# Fitting an antibody to the helices of an ABM domain

The target, an ABM domain-containing protein from Alphaproteobacteria, presents a helical surface where greasy side chains lie among charged ones. A binder must cover the former without leaving the latter stranded from water.

Target sequence: MYFCLSKVEFESKKSMEVLSSYSDTLAKEKGDELGILMRYRVDISENTGIVVFIYENKKDFEKHYNESIKESIDMLKTQGHWIQLNHGDIKSFTVNNNKIKLDFIDQ

Starting antibody Fv: VH: EVQLQQSGPELVKPGASVKVSCKASGYTFSDYIMYWVKQSHGKSLEWIGYIYPFFGFISYNQKFKGKATLTVDKSSSTAFMHLNSLTSEDSAVYYCARSLSPGELAMAYWGQGTSVTVSS VL: DIVLTQSPASLAVSLGQRATISCKASQSPPPGDIVFMNWYQQKPGQPPKLLIYADDDRASAIPARFSGSGSGTDFTLNIHPVQEEDAATYYCQQAGPWTATFGGGTKLEIK

Modelled complex:
């Protein structure tokens, strides 16, 4: 599995709320098409958020990057927001809560 | 400079259709919402719907679902509003309007308006 | 569906005085729904012009005599001191990612 973390410092709290609403909706409606297995967003301050994506493999991340993330980075920077992207292979994964079941098909 | 240039007045008969265009210039077309707004003579403003090309979203005011169809042509930086099955209730001035920024939704830039008159 | 009620429907104000225009939403937005109040000025034969966005921020080149305030369901546009060029119709608008509802308008006349 492959991991991507996007951290964004928005110009304002209001722009963060609006843009996050649109990006959350995009992931809900087209996440499968974009190759996203799991996504969640964390507001770490009133103008800074983190979005985490999990993919089956690096190739799916590269597809999502080339089709969507790259354009999002360009738009955010042009509008004066700060954004940093970090990604890599998931080397360890632990679930300690019996209310969560994950089924990973590794071939 | 941001400019929105709308197509000219339309005089049409009941039951016809019209397509109003809004040519945008001076900015990156896909990054901003393009709204459409109706104003009947002497009446308030009503939002019809919008397109946000960057996200690929199209949203309609429930009142205008089935009446209006919104499209864009990114290559020509032009937004279109198609109104079908026209009646006298559709006679109005129609505006296109662009959002202030990708994250600020206020309608900051307006076209000059397109008069649509439906008469027999 | 939300309804924005503006009051008064019209008012006449002397030069130099204060004009106060109210905009009331029929209900509060649900928790997690994001909405902001915007204000527009429209003169006859012209498209609307943005005055105030995001509840209380003045748009570019708008004079300081225009101010917006309010929260929740109750919002106000103030014009002080009123000048001759302020004769127009004023609209409030509640805007969010999926909504852009306008109020019914308030006509301001200068006596």
């Amino acid at each position: 599995m492959y991991f991507c973390l996007s951290k964004v410092e928005f110009e304002s709290k209001k722009s963060m709320e609006v843009l996050s609403s649109y990006s959350d909706t995009l992931a809900k409606e087209k996440g499968d098409e974009l190759g996203i297995l799991m996504r969640y967003r964390v507001d770490i301050s009133e103008n800074t958020g983190i979005v985490v994506f999990i993919y089956e493999n690096k190739k799916d991340f590269e597809k999502h990057y080339n089709e969507s993330i790259k354009e999002s980075i360009d738009m955010l920077k042009t509008q004066g927001h700060w954004i940093q992207l970090n990604h890599g292979d998931i080397k360890s994964f632990t679930v300690n809560n019996n209310k969560i079941k994950l089924d990973f098909i590794d071939q | 400079e941001v400019q929105l240039q709308q197509s000219g007045p339309e005089l049409v008969k009941p039951g016809a259709s019209v397509k109003v265009s809004c040519k945008a210039s001076g900015y990156t077309f896909s990054d901003y919402i393009m709204y459409w707004v109706k104003q009947s003579h002497g009446k308030s403003l009503e939002w019809i719907g919008y397109i946000y090309p960057f996200f690929g979203f199209i949203s309609y005011n429930q009142k205008f679902k089935g009446k209006a169809t919104l499209t864009v042509d990114k290559s020509s930086s032009t937004a279109f509003m198609h109104l079908n099955s026209l009646t006298s209730e559709d006679s109005a001035v129609y505006y296109c309007a662009r959002s202030l920024s990708p994250g600020e939704l206020a309608m900051a830039y307006w076209g000059q308006g397109t008069s649509v008159t439906v008469s027999s | 569906d939300i309804v924005l009620t503006q009051s008064p429907a019209s008012l006449a104000v002397s030069l130099g005085q204060r004009a106060t225009i109210s905009c009331k939403a029929s209900q509060s937005p649900p928790p997690g729904d994001i909405v902001f109040m915007n204000w527009y000025q429209q003169k006859p034969g012209q498209p609307p012009k943005l005055l105030i966005y995001a509840d209380d921020d003045r748009a570019s080149a708008i004079p300081a005599r225009f101010s917006g305030s309010g929260s929740g369901t109750d919002f106000t546009l103030n014009i002080h001191p009123v000048q001759e060029e302020d004769a127009a119709t004023y609209y409030c608008q509640q805007a969010g990612p999926w909504t852009a509802t306008f109020g019914g308008g308030t006509k301001l006349e200068i006596k």

H: and L: mark the binder's heavy and light chains, each numbered sequentially; unprefixed residues belong to the target. All structures and binding outcomes here came from computation, not experiment. Each step was compared with the working design, the best so far.

## Step 1: H:Y52→I and L:P97→A

H:Y52 in CDR-H2 packed against Y22, while L:P97 in CDR-L3 touched S21 and Y22 and made a backbone hydrogen bond to Y22. In complex with the target, this variant was predicted to lose much affinity and was dropped. No reliable pose emerged, so neither change could be singled out.

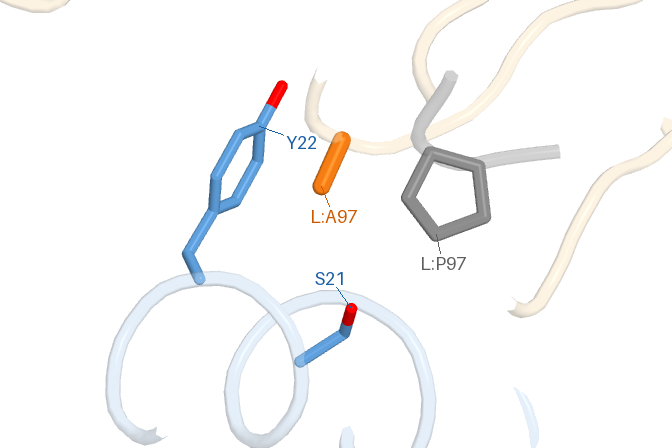
L:P97→A near S21 and Y22, with the old side chain gray, the new one orange and target residues blue. Each close-up shows one of several predicted models, with close polar atoms joined by dashes; the description keeps to bonds found in a majority of the models.

## Step 2: H:F57→Y, H:L105→I and L:P97→D

H:F57 lay against Y22, T25 and L26, H:L105 in CDR-H3 against V18 and Y22, and L:P97 against S21 and Y22. Predicted affinity was severely compromised, and the changes were discarded. The complex could not be modelled confidently, perhaps because three neighbors of Y22 changed together.

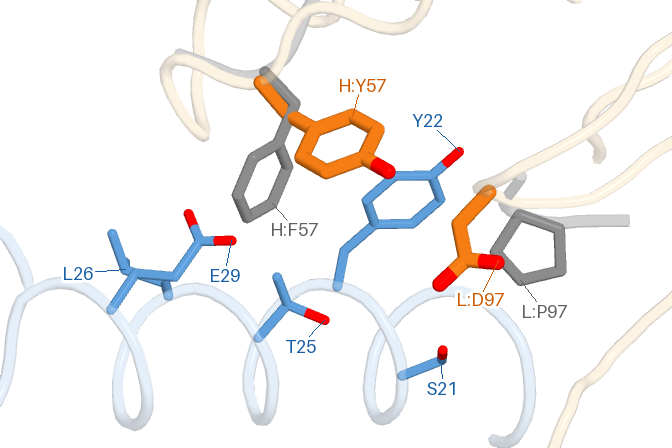
H:F57→Y and L:P97→D with S21, Y22, T25, L26 and E29.

## Step 3: H:S30→T

H:S30 in CDR-H1 had no persistent target contact. Taken alone, the variant was expected to bind less tightly and was set aside. Threonine made no lasting contact either, and H:F55 lost its packing on L19, though this does little to explain the decline.

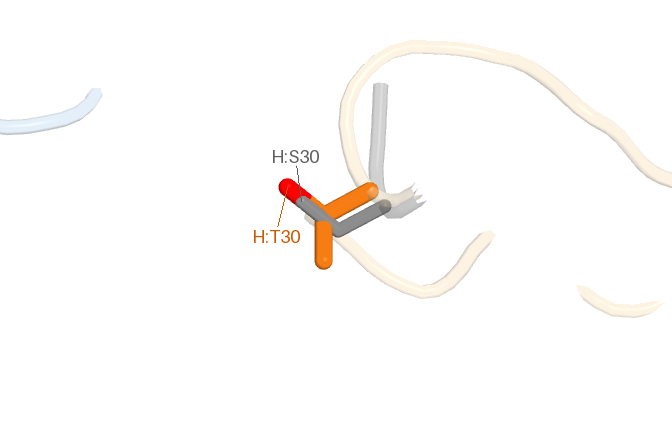
H:S30→T, with no target residue near enough to draw.

## Step 4: H:Y52→F

H:Y52 rested against Y22. Introducing phenylalanine left predicted affinity about the same, so tyrosine stayed. The new ring still packed on Y22, suggesting that the hydroxyl was dispensable. H:F55 again lost L19, this time without evident cost.

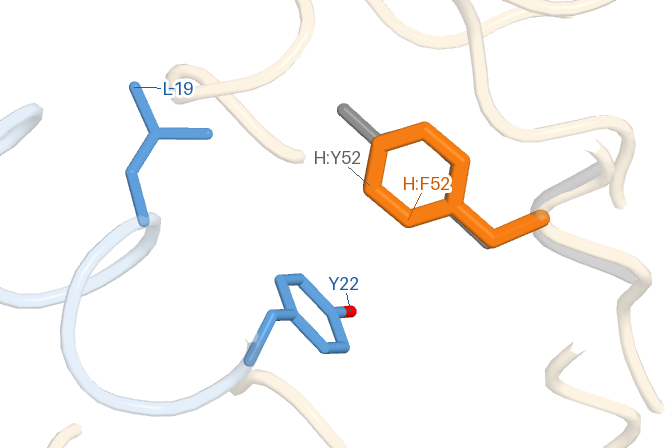
H:Y52→F beside L19 and Y22.

## Step 5: H:D31→W and H:G56→F

H:D31 in CDR-H1 touched only M75, and H:G56 in CDR-H2 had no steady partner. With both changes, the modelled binder held the target more firmly and became the working design.

H:W31 hydrogen-bonded to E71 and packed on E71, D74, M75 and T78, while H:F56 reached K30. H:S30 also gained a hydrogen bond to E71, and L:F36 a contact with V18. The rings probably buried more surface, and removing aspartate may have eased repulsion from E71 and D74, but the two contributions were not separated.

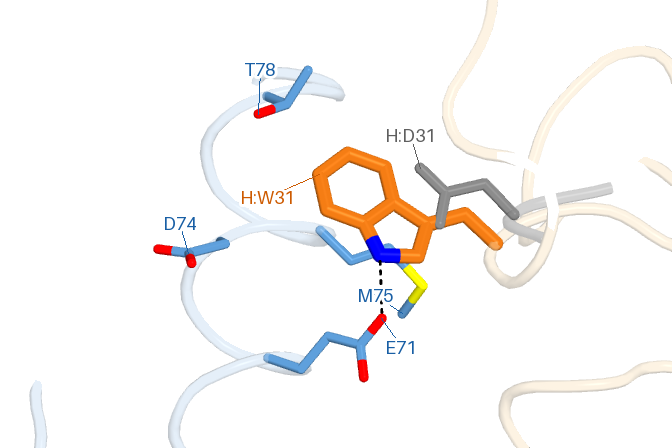
H:D31→W with E71, D74, M75 and T78.

## Step 6: L:I34→F

L:I34 in CDR-L1 packed on E17. In the computed complex this change was roughly affinity-neutral, and it was not kept. Phenylalanine touched V18 and S21 as well as E17, but L:P97 lost S21, so the ring may partly have traded one contact for another.

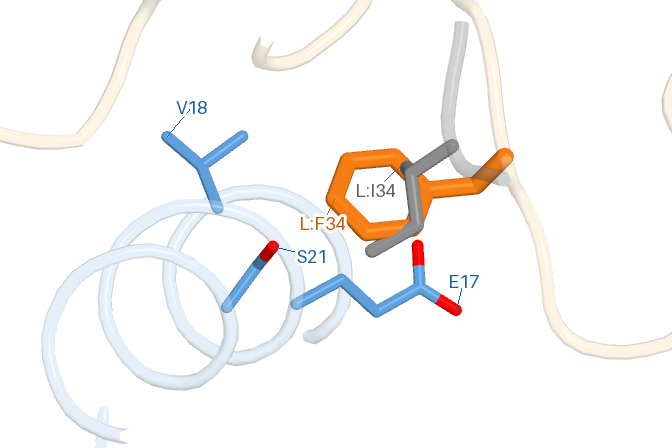
L:I34→F alongside E17, V18 and S21.

## Step 7: L:W98→F

L:W98 in CDR-L3 lay against Y22 and T25. Predicted affinity improved, and the change was carried forward.

L:F98 made no steady contact, H:F57 lost L26, and L:P97 lost both S21 and its hydrogen bond to Y22. However, H:Y50, already hydrogen-bonded to Y22, now packed against it too. The smaller ring may have let this pair settle together, although the contacts alone hardly account for the gain.

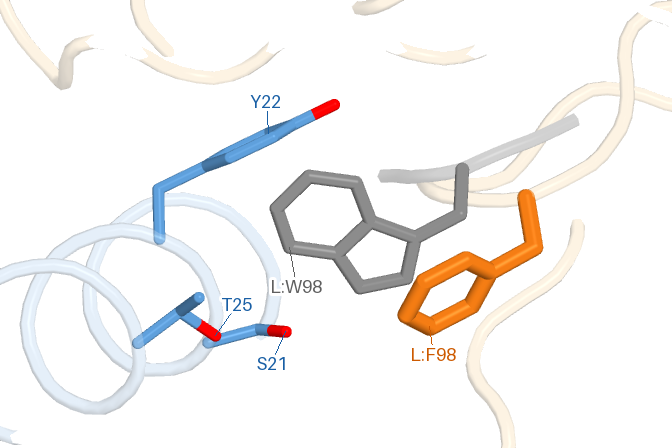
L:W98→F near S21, Y22 and T25.

## Step 8: H:Y52→L

H:Y52 still packed on Y22. On its own, leucine was expected to make binding far weaker, and it was rejected.

H:L52 touched Y22, but H:Y50 lost both its hydrogen bond and its packing there, and H:F54 lost M75. New contacts elsewhere, including a backbone hydrogen bond from H:F55 to K30, did not compensate. Since phenylalanine had been tolerated, a flat aromatic ring probably helped organize this cluster.

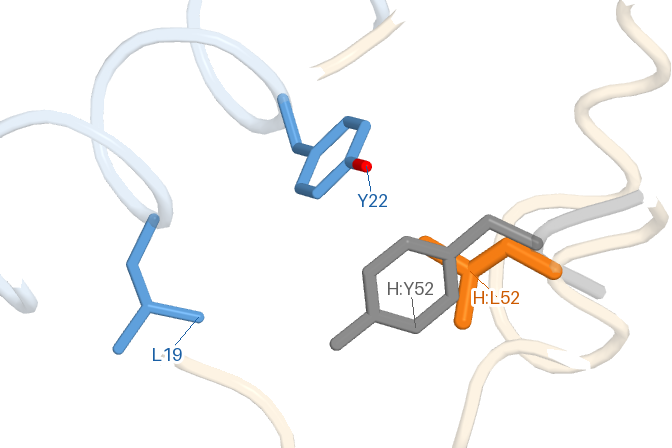
H:Y52→L beside L19 and Y22.

## Step 9: H:Y32→I and L:A54→G

H:Y32 in CDR-H1 only grazed Q79, while L:A54 in CDR-L2 packed on K14 and hydrogen-bonded to it through the backbone. Introducing the pair sharply lowered predicted affinity, and neither was retained.

H:I32 had no stable contact, and L:G54 kept the hydrogen bond but not the packing. Although L:D57 gained a salt bridge to K14, H:Y50 let go of Y22. Either smaller residue might have loosened the loops.

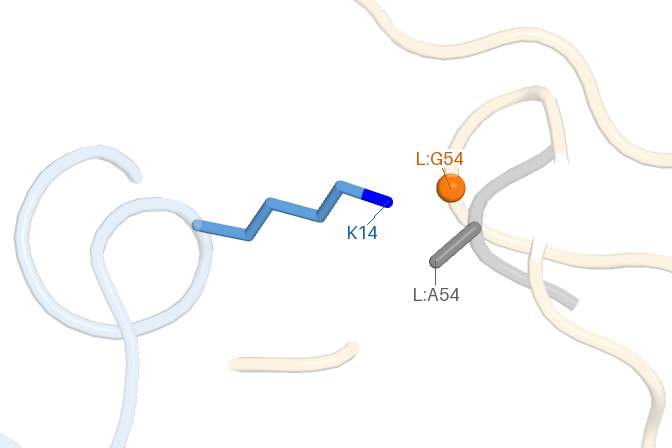
L:A54→G next to K14.

## Step 10: H:S30→R and H:P102→L

H:S30 hydrogen-bonded to E71, and H:P102 in CDR-H3 packed on M75 and Q79. With these changes, the binder was predicted to hold the target much less firmly, so both were abandoned.

Arginine formed a salt bridge with E71, and leucine kept proline's partners. Yet H:Y50 lost its packing on Y22, H:F55 lost L19, and L:D56 lost a salt bridge to K14. Arginine's bulk or the loss of proline's rigidity could have shifted the fit.

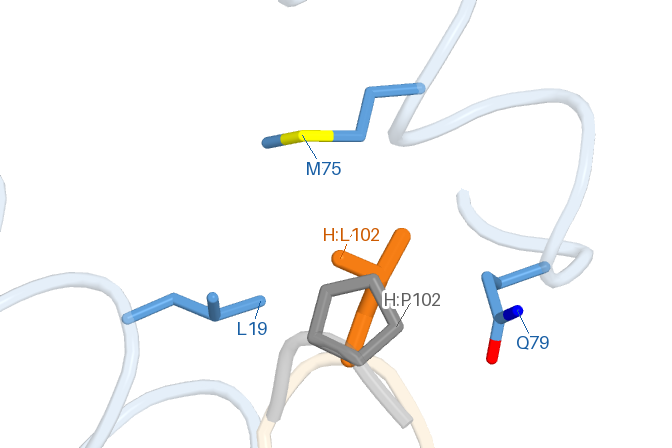
H:P102→L with L19, M75 and Q79.

## Step 11: H:S30→T, H:F54→I and L:I34→F

H:S30 hydrogen-bonded to E71, H:F54 in CDR-H2 packed on E71, S72 and M75, and L:I34 touched E17. In the modelled complex the combination enhanced affinity, and it became the working design.

H:T30 preserved the hydrogen bond, H:I54 retained E71 and M75, and L:F34 covered E17, V18 and S21. L26 passed from H:F55 to H:F56. Neither H:T30 nor L:F34 had helped alone, which might point to isoleucine, but those tests used earlier designs, so the credit remained shared.

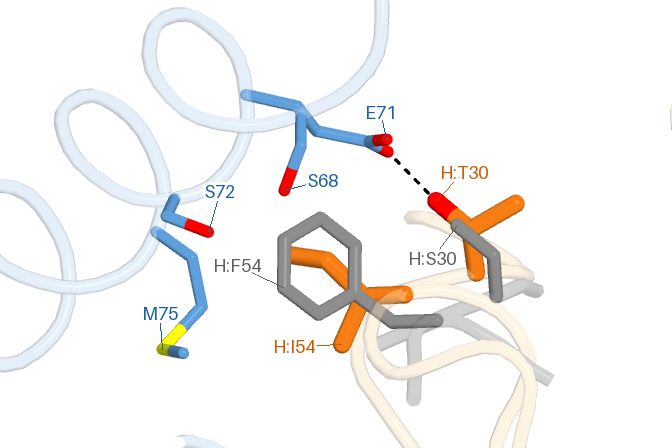
H:F54→I and H:S30→T with S68, E71, S72 and M75.

## Step 12: H:Y52→L and H:I54→F

H:Y52 packed on Y22, and H:I54 on E71 and M75. Computed affinity was badly compromised, and the pair was discarded. H:L52 still touched Y22, and H:F54 met E71 and S72 but missed M75. As in step 8, H:Y50 lost both interactions with Y22, making leucine the likelier cause.

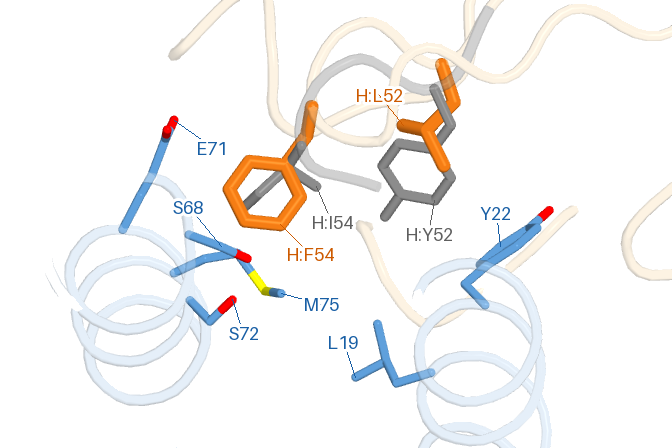
H:I54→F and H:Y52→L amid L19, Y22, S68, E71, S72 and M75.

## Step 13: H:F55→L, H:F56→W and H:P102→I

H:F55 covered L19, Y22 and S23, H:F56 covered L26 and K30, and H:P102 met M75 and Q79. Taken together, the changes were expected to weaken binding greatly and were not adopted.

H:L55 touched Y22 and L26, H:W56 merely brushed K30, and H:I102 added L19 to proline's partners. Poorer shape matching in CDR-H2 or a less rigid CDR-H3 may have been responsible.

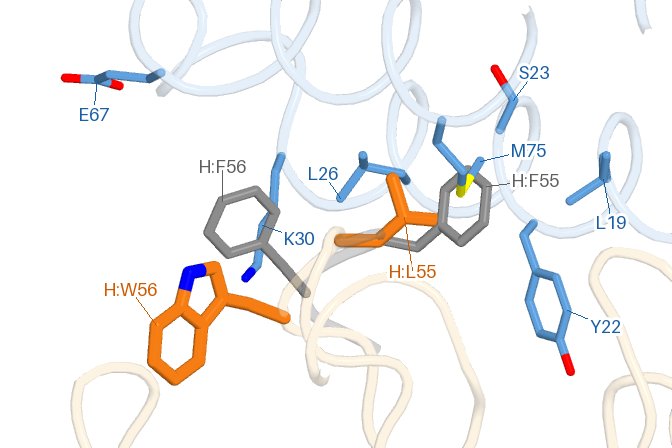
H:F55→L and H:F56→W with L19, Y22, S23, L26, K30, E67 and M75.

## Step 14: H:I54→T

H:I54 packed on E71 and M75. Introducing threonine lowered predicted affinity, so isoleucine remained. H:T54 kept M75 and exchanged packing on E71 for a hydrogen bond, which probably did not repay the cost of desolvating a hydroxyl and losing nonpolar surface.

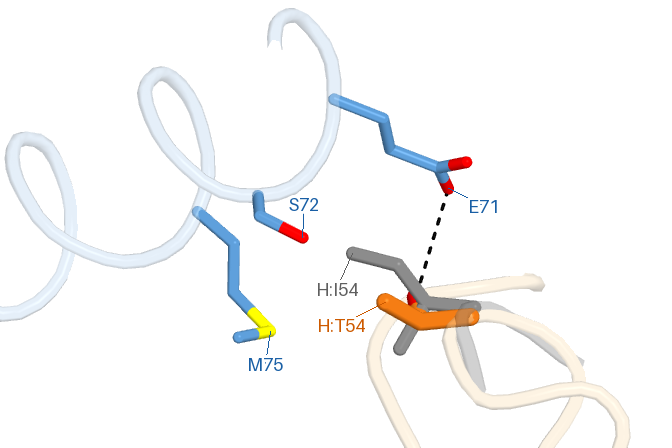
H:I54→T beside E71, S72 and M75.

## Step 15: H:P102→I and H:L105→S

In CDR-H3, H:P102 rested on M75 and Q79, and H:L105 on V18 and Y22. With these replacements, the binder was predicted to hold the target far less firmly, and they were rejected. No dependable pose was found. Losing proline's constraint or placing serine against a hydrophobic patch could each have contributed.

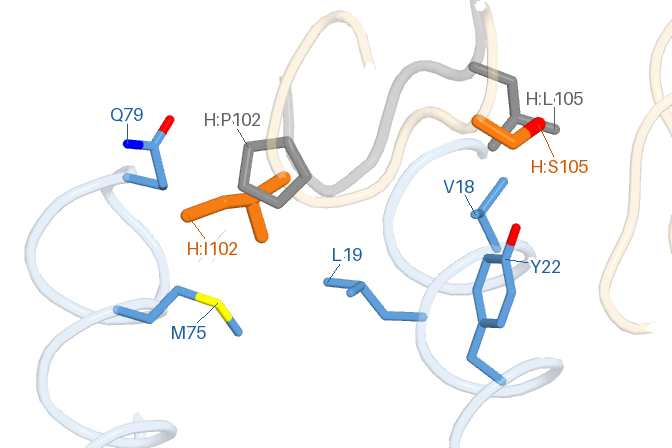
H:P102→I and H:L105→S with V18, L19, Y22, M75 and Q79.

## What this target wants from a binder

The best design came from step 11 and carried H:S30→T, H:D31→W, H:F54→I, H:G56→F, L:I34→F and L:W98→F. Its interface was modelled confidently, and it was predicted to bind far better than the starting antibody.

Final sequence: VH: EVQLQQSGPELVKPGASVKVSCKASGYTFTWYIMYWVKQSHGKSLEWIGYIYPIFFFISYNQKFKGKATLTVDKSSSTAFMHLNSLTSEDSAVYYCARSLSPGELAMAYWGQGTSVTVSS VL: DIVLTQSPASLAVSLGQRATISCKASQSPPPGDFVFMNWYQQKPGQPPKLLIYADDDRASAIPARFSGSGSGTDFTLNIHPVQEEDAATYYCQQAGPFTATFGGGTKLEIK

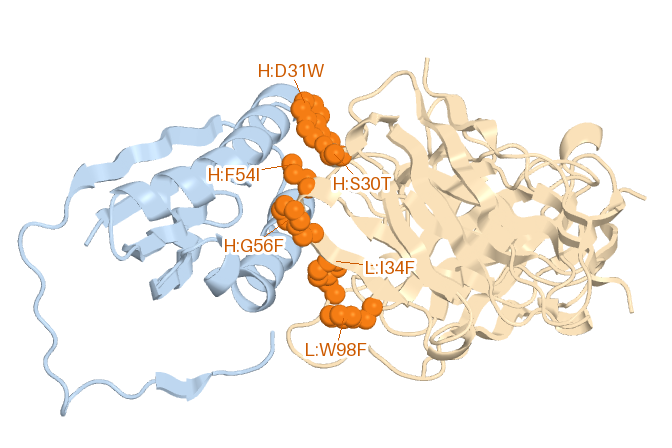
The final complex, with the target pale blue, the binder pale orange and the changed side chains as orange spheres.

The predictions favored enclosing Y22 with H:Y50 as a hydrogen-bond partner, an aromatic ring at H:52, and the nonpolar H:F55, H:F57 and H:L105. Beside that cluster, they preferred phenylalanine to tryptophan at L:98.

Around E71 and M75, they favored a combination of a small hydrogen-bonding residue at H:30, tryptophan at H:31, nonpolar isoleucine at H:54 and proline at H:102. At the edges, H:F56 covered L26 and K30, while L:F34, L:F36 and L:A54 lined the helix from K14 to S21.

They argued against leucine at H:52 and threonine at H:54. Replacing H:P102, H:L105 or L:P97 also fared badly, though only ever alongside other changes. A new hydrogen bond or salt bridge did not rescue predicted affinity when the surrounding packing suffered.